Tuning a nanobody against the UPF0225 protein GHA_02128

The target is the UPF0225 protein GHA_02128, or possibly one domain of it. The modelled site lies mostly on strands, with help from helix and loop residues, and mixes aromatic, aliphatic, polar and charged side chains.

Target sequence: MPLSPHAACPCGRTTAQGLPVAYADCCARFVEHFDTAPAPDAEHLMRSRYSAFVTENAPYLLATWHPSQRPATLDFEAGAKWLGLQVKAFQATGAATAEVEFVARFRVGGRAVRLHERSRFVHEDGRWFYVDGDQF

Starting nanobody (VHH): QVQLQESGGGLVQAGGSLRLSCAVSGIRQTLAINYWYRQAPGKQRELVAIISIDGSTNYADSAKGRFTISRDNTKNTVYLQMDNLKPEDTAVYYCNALKGMVHYWGQGTQVTVSS

Backbone model:
């Protein structure tokens, strides 16, 4: 489902003044320009992948998944409504590796569900890739 | 690779019980959110139960009070205990794991409840 470029970015990034950043000025920079605009770090990649989950953009999700852990297909949960993302931590773990810890919330069947993950990322061939993560 | 395999389905009389199992490999099920869904012929797949990583559970209204989702960490297995079964519970039951914001599905197991 496409997102208006003027809508608040699903990833929840705000300006220094606390105002929502528009999708066009945030995750769309990477999601809509995959071939020419790789995310600059794991944190930007993680946020862009969250926005891609919200918009059910399977091509972007698969393309940013490291081949070692990439699923063959993606299945999006019918009726799920994403409620928000909170990035809790972001740090380098090596010269070409990083971790991002986040909480995402969504609702399915009238039930709120909390996903808390510390995700691992690698930088290869000029791009960051999501590998896998530990959930809490 | 993440793989899920259901078992424990079958034919049961109304009022009876079944325990479904979901063997999980490629992840530790205690480190994923686990679901049970079901799909009756001609209907959309519907949520039955959720167990979160912290062990908290949620149930669809149709399952509350009759069904219980649980996990066994030593066997890497998720369960659905189904009690007081009714003919309307007849469906293919699927387990599901959410890891990395991706849903992984089992092949399904048939449950048939006769009147």

Numbering is sequential along each chain. Every structure and every effect on binding described here comes from computation, and none has been measured. Each round changes the nanobody and is compared with the best design so far, called the reference.

Q: In CDR2, Tyr59 hydrogen bonds through its backbone to the target's Arg111. What does Tyr59Trp do?

A: Computed binding stays about level, and the starting design remains the reference. Tryptophan makes the same bond, probably because a backbone contact asks little of the side chain.

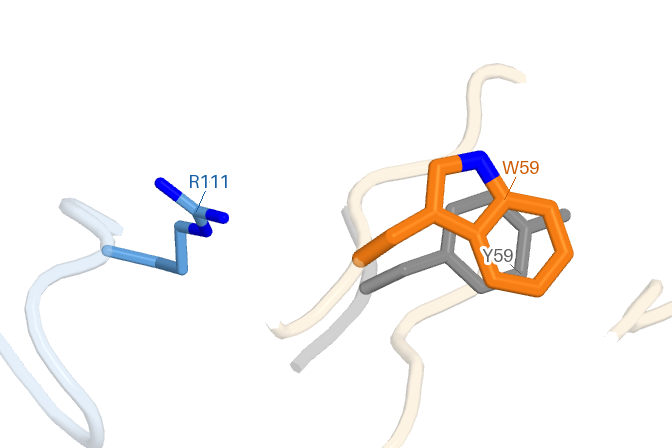
Tyr59Trp beside Arg111, with the old side chain gray, the new one orange and the target's residues blue. Throughout, dashed lines are the polar contacts of just the one model drawn; the text goes by what most predictions agree on, which may be fewer bonds.

Q: In CDR1, Leu31 makes a backbone hydrogen bond to the target's Gln135, while Tyr35 grazes its Phe106, Val108 and Val113. How does Leu31Phe/Tyr35Arg fare?

A: It ranks lower and is dropped. The complex cannot be modelled with confidence, so contacts offer no explanation, and neither change can be singled out.

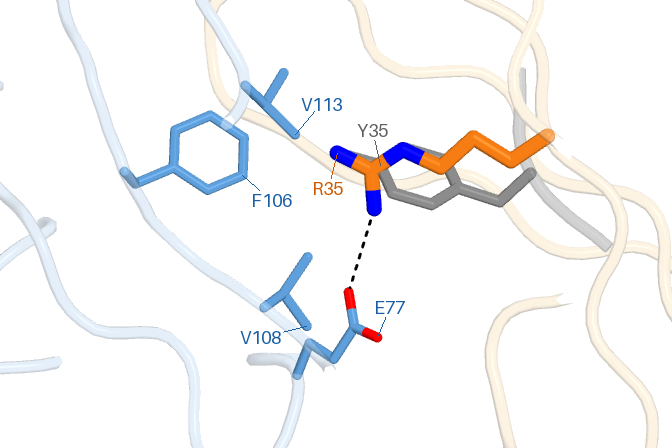
Tyr35Arg with the target's Glu77, Phe106, Val108 and Val113.

Q: What about Tyr35Phe, which removes the hydroxyl from that ring near the target's Phe106, Val108 and Val113?

A: Computed binding goes up sharply, and this becomes the reference. Phe35 rests against Phe106, and the binder's Leu47, Leu98 and Trp105 gain contact with the target's Gly109, Leu115 and Glu77, respectively, although binder Tyr37 loses its hydrogen bond to Glu77. The polar hydroxyl likely kept the ring from settling onto this nonpolar patch.

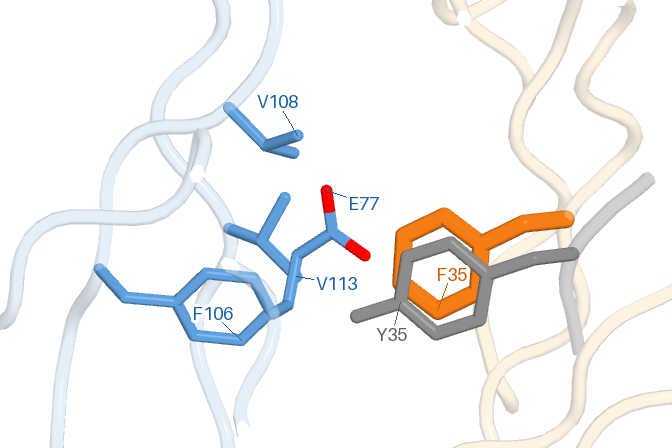
Tyr35Phe with the target's Glu77, Phe106, Val108 and Val113.

Q: Ile50 in CDR2 leans on the target's Arg111. Leu98 in CDR3 touches its Phe106 and Leu115 and makes a backbone hydrogen bond to its Gln135. What follows from Ile50Gln/Leu98Thr?

A: The pair is expected to reduce affinity greatly and is discarded. Thr98 keeps the leucine's partners, but Gln50 leaves Arg111 and only brushes the target's Val113. The salt bridge from binder Asp61 to Arg111 is among the other losses. Disruption around that arginine may be responsible, though a smaller, more polar residue at 98 could also contribute.

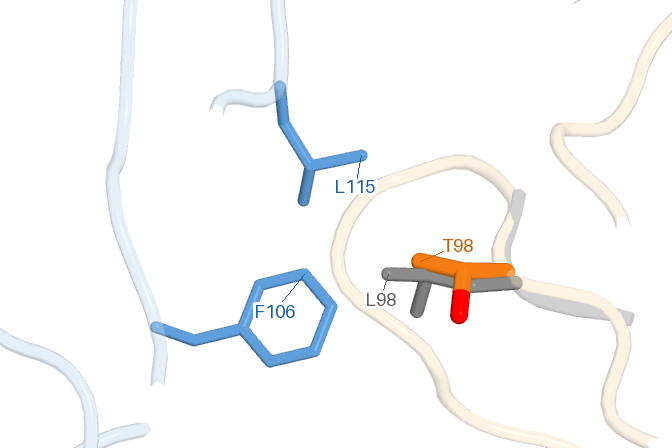
Leu98Thr with the target's Phe106 and Leu115.

Q: Met101 in CDR3 reaches into a pocket formed by the target's Tyr50, Phe53, Trp82, Phe102 and Leu115, while the binder's Tyr59 has its backbone bond to Arg111. Where does Tyr59His/Met101Ile rank?

A: Lower, so the reference stands. His59 keeps the bond, but Ile101 touches only Phe53, and the binder's Phe35 and Leu98 lose contacts too. The branched isoleucine may shift CDR3, but its effect is not separated from that of the histidine.

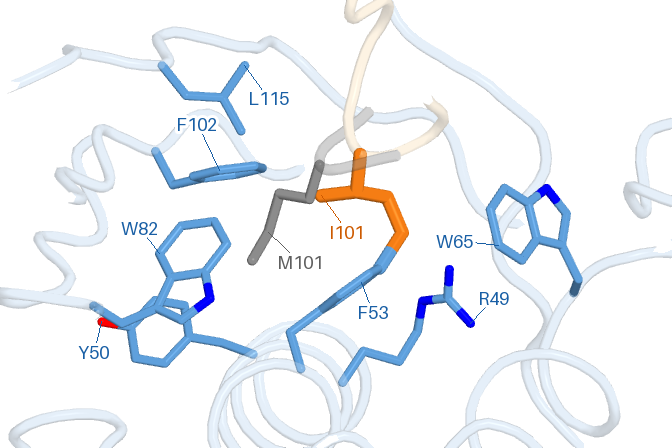
Met101Ile with target residues including Tyr50, Phe53, Trp82, Phe102 and Leu115.

Q: Ile33 in CDR1 sits against the target's Val113. What is the effect of Ile33Val?

A: The design ranks about the same, and isoleucine stays. Valine still reaches Val113, suggesting that the extra carbon adds little.

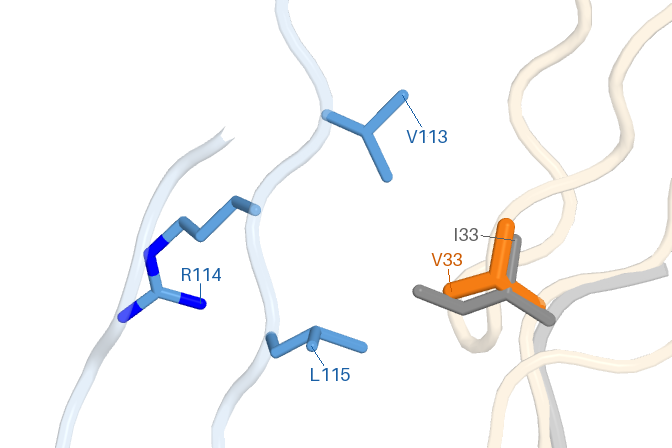
Ile33Val with the target's Val113, Arg114 and Leu115.

Q: In the reference, Leu31 only skims the target's Gln135. What happens with Leu31Gln?

A: The change is expected to enhance affinity and joins Phe35 in the reference. Gln31 lies against Gln135 and hydrogen bonds to its backbone. An amide seems to suit this polar spot, even though the binder's Leu98 and Lys99 give up hydrogen bonds to the target's Gln135 and Gly133.

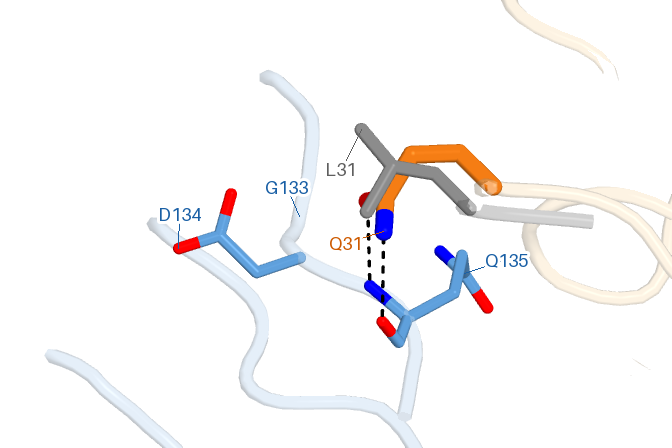
Leu31Gln with the target's Gly133, Asp134 and Gln135.

Q: Ile33 contacts the target's Val113, and Lys99 in CDR3 now rests on its Gln135. How does Ile33Thr/Lys99Leu compare?

A: Computed binding goes down, and neither change is kept. Leu99 still meets Gln135, whereas Thr33 hardly reaches Val113. Weaker nonpolar contact at 33 is a plausible cause, but replacing the lysine with a greasy residue may also matter.

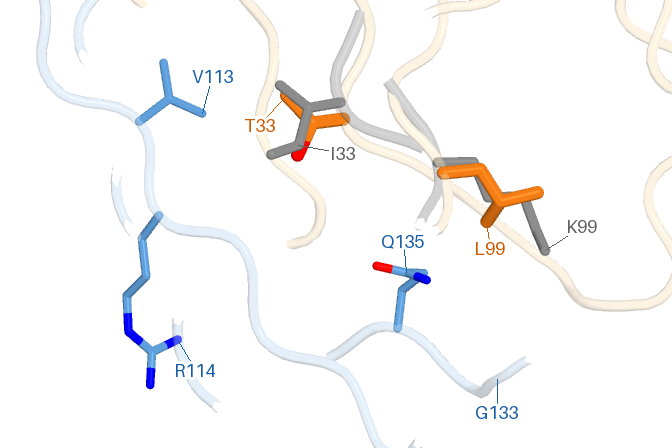
Ile33Thr/Lys99Leu with the target's Val113, Arg114, Gly133 and Gln135.

Q: Met101 still occupies the target's largely aromatic pocket. What does Met101Val do by itself?

A: Computed binding hardly moves, and methionine is retained. Valine touches only the target's Phe53, while the binder's Tyr37 regains its hydrogen bond to the target's Glu77 and its Leu47 meets the target's Arg111. These gains may offset the losses, but the contacts do not clearly explain the tolerance. Lost pocket contact alone is therefore a poor explanation for the Tyr59His/Met101Ile result.

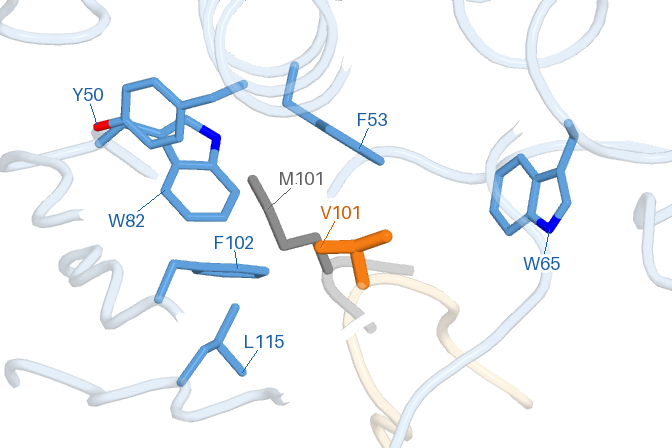
Met101Val with the target's Tyr50, Phe53, Trp65, Trp82, Phe102 and Leu115.

Q: Ile53 in CDR2 lies on the target's Gln135 and Phe136, and Leu98 on its Phe106 and Leu115. What comes of Ile53Leu/Leu98Phe?

A: The pair is computed to be unfavorable and is set aside. Both positions keep their partners, and Phe98 even adds the target's Trp82 and a backbone hydrogen bond to Gln135. Binder Gln31 loses its close fit against Gln135, but overall the contacts do not account for the decline.

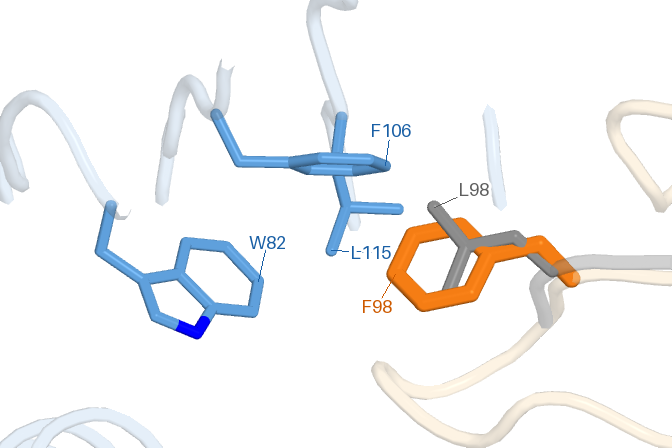
Leu98Phe with the target's Trp82, Phe106 and Leu115.

Q: And Ile53Val alone, at the same spot beside the target's Gln135 and Phe136?

A: It is computed to be roughly neutral, leaving the reference as it is. Valine holds both contacts, so a slightly smaller aliphatic side chain appears sufficient.

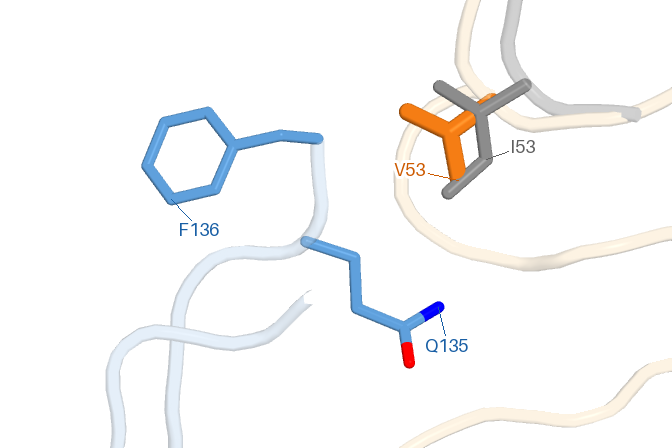
Ile53Val with the target's Gln135 and Phe136.

Q: Asn58 in CDR2 touches and hydrogen bonds to the target's Arg111, while Lys99 lies along its Gln135. What does Asn58Asp/Lys99Asn bring?

A: The design ranks higher, and both changes enter the reference. Asp58 stays against Arg111 without the hydrogen bond, binder Leu47 also meets that arginine, and Asn99 has only a glancing contact with Gln135. A negative charge near the arginine may help, although no salt bridge from Asp58 is modelled and neither change is tested alone.

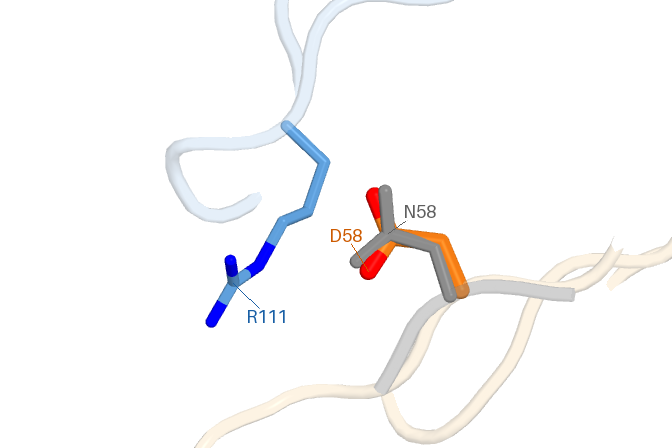
Asn58Asp with the target's Arg111.

Q: Gln31 rests on the target's Gln135 and bonds to its backbone. What if Gln31Asn shortens it by a carbon?

A: This is expected to reduce affinity, so glutamine stays. Asn31 keeps both interactions and adds a hydrogen bond to the backbone of the target's Gly133, while binder Leu47 parts from the target's Arg111. The shorter reach might tug the binder out of position, but the local contacts do not explain the drop.

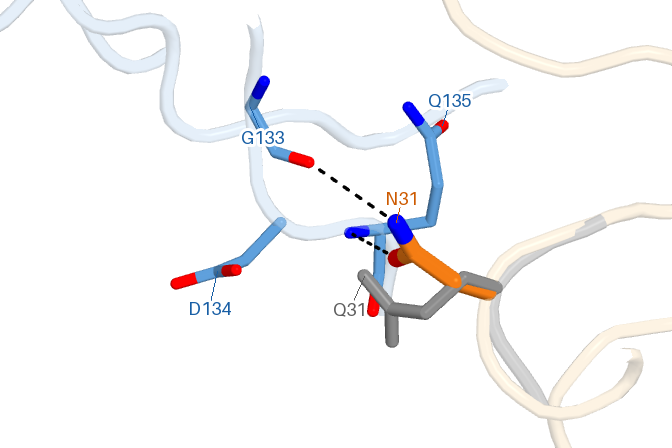
Gln31Asn with the target's Gly133, Asp134 and Gln135.

Q: Phe35 now sits against the target's Val113. How does Phe35Leu turn out?

A: Computed binding goes down, and the ring is kept. Leu35 finds no consistent partner on the target, and a salt bridge from binder Arg45 to target Glu77 disappears. Being nonpolar is apparently not enough here without the ring's size and shape.

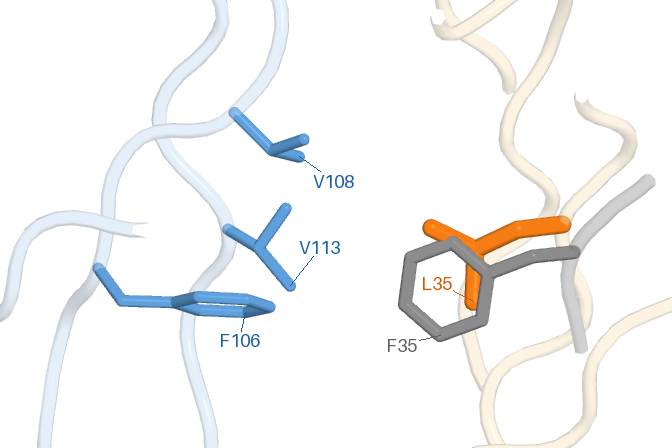
Phe35Leu with the target's Phe106, Val108 and Val113.

Q: Tyr59 still offers its backbone to the target's Arg111. What is the result of Tyr59Leu?

A: It ranks alongside the reference and is not adopted. The backbone bond persists, again suggesting that the side chain matters little.

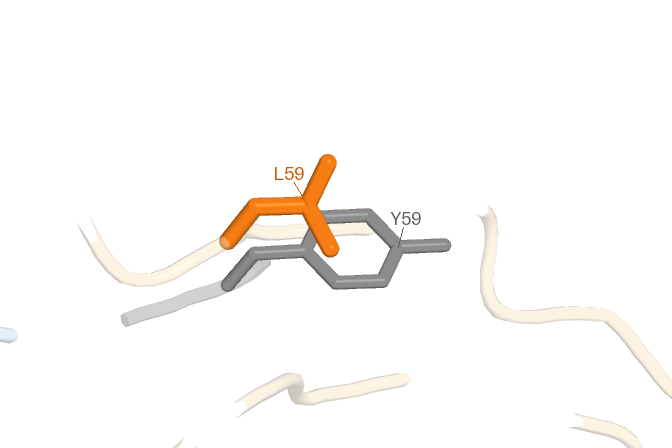
Tyr59Leu, with no target residue near enough to be drawn.

The best design overall carries Leu31Gln/Tyr35Phe/Asn58Asp/Lys99Asn. It ranks far higher than the start, and its interface is predicted with confidence.

Final sequence: QVQLQESGGGLVQAGGSLRLSCAVSGIRQTQAINFWYRQAPGKQRELVAIISIDGSTDYADSAKGRFTISRDNTKNTVYLQMDNLKPEDTAVYYCNALNGMVHYWGQGTQVTVSS

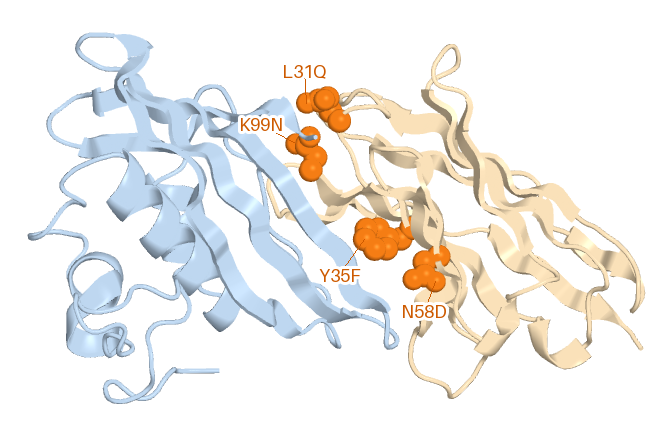
The final complex, with the target pale blue, the binder pale orange and the side chains that differ from the start as orange spheres.

For this target, the predictions favor phenylalanine at binder position 35, facing the nonpolar patch around the target's Phe106 and Val113, and glutamine at 31, reaching the backbone of its Gln135. They also favor Asp58 and Asn99 as a pair. In the model, the binder's Leu47, Ile50, Asp58 and Asp61 surround the target's Arg111 with aliphatic and acidic groups, while Leu98, Met101 and Val102 of CDR3 cover the target's aromatic surface. Valine is tolerated at 33, 53 or 101, as is tryptophan or leucine at 59.

The predictions disfavor tyrosine or leucine at 35 and leucine or asparagine at 31. With less certainty, since these changes come in pairs, they also argue against arginine at 35, polar residues at 33 or 50, and threonine or phenylalanine at 98. An added contact or hydrogen bond does not by itself promise better computed binding.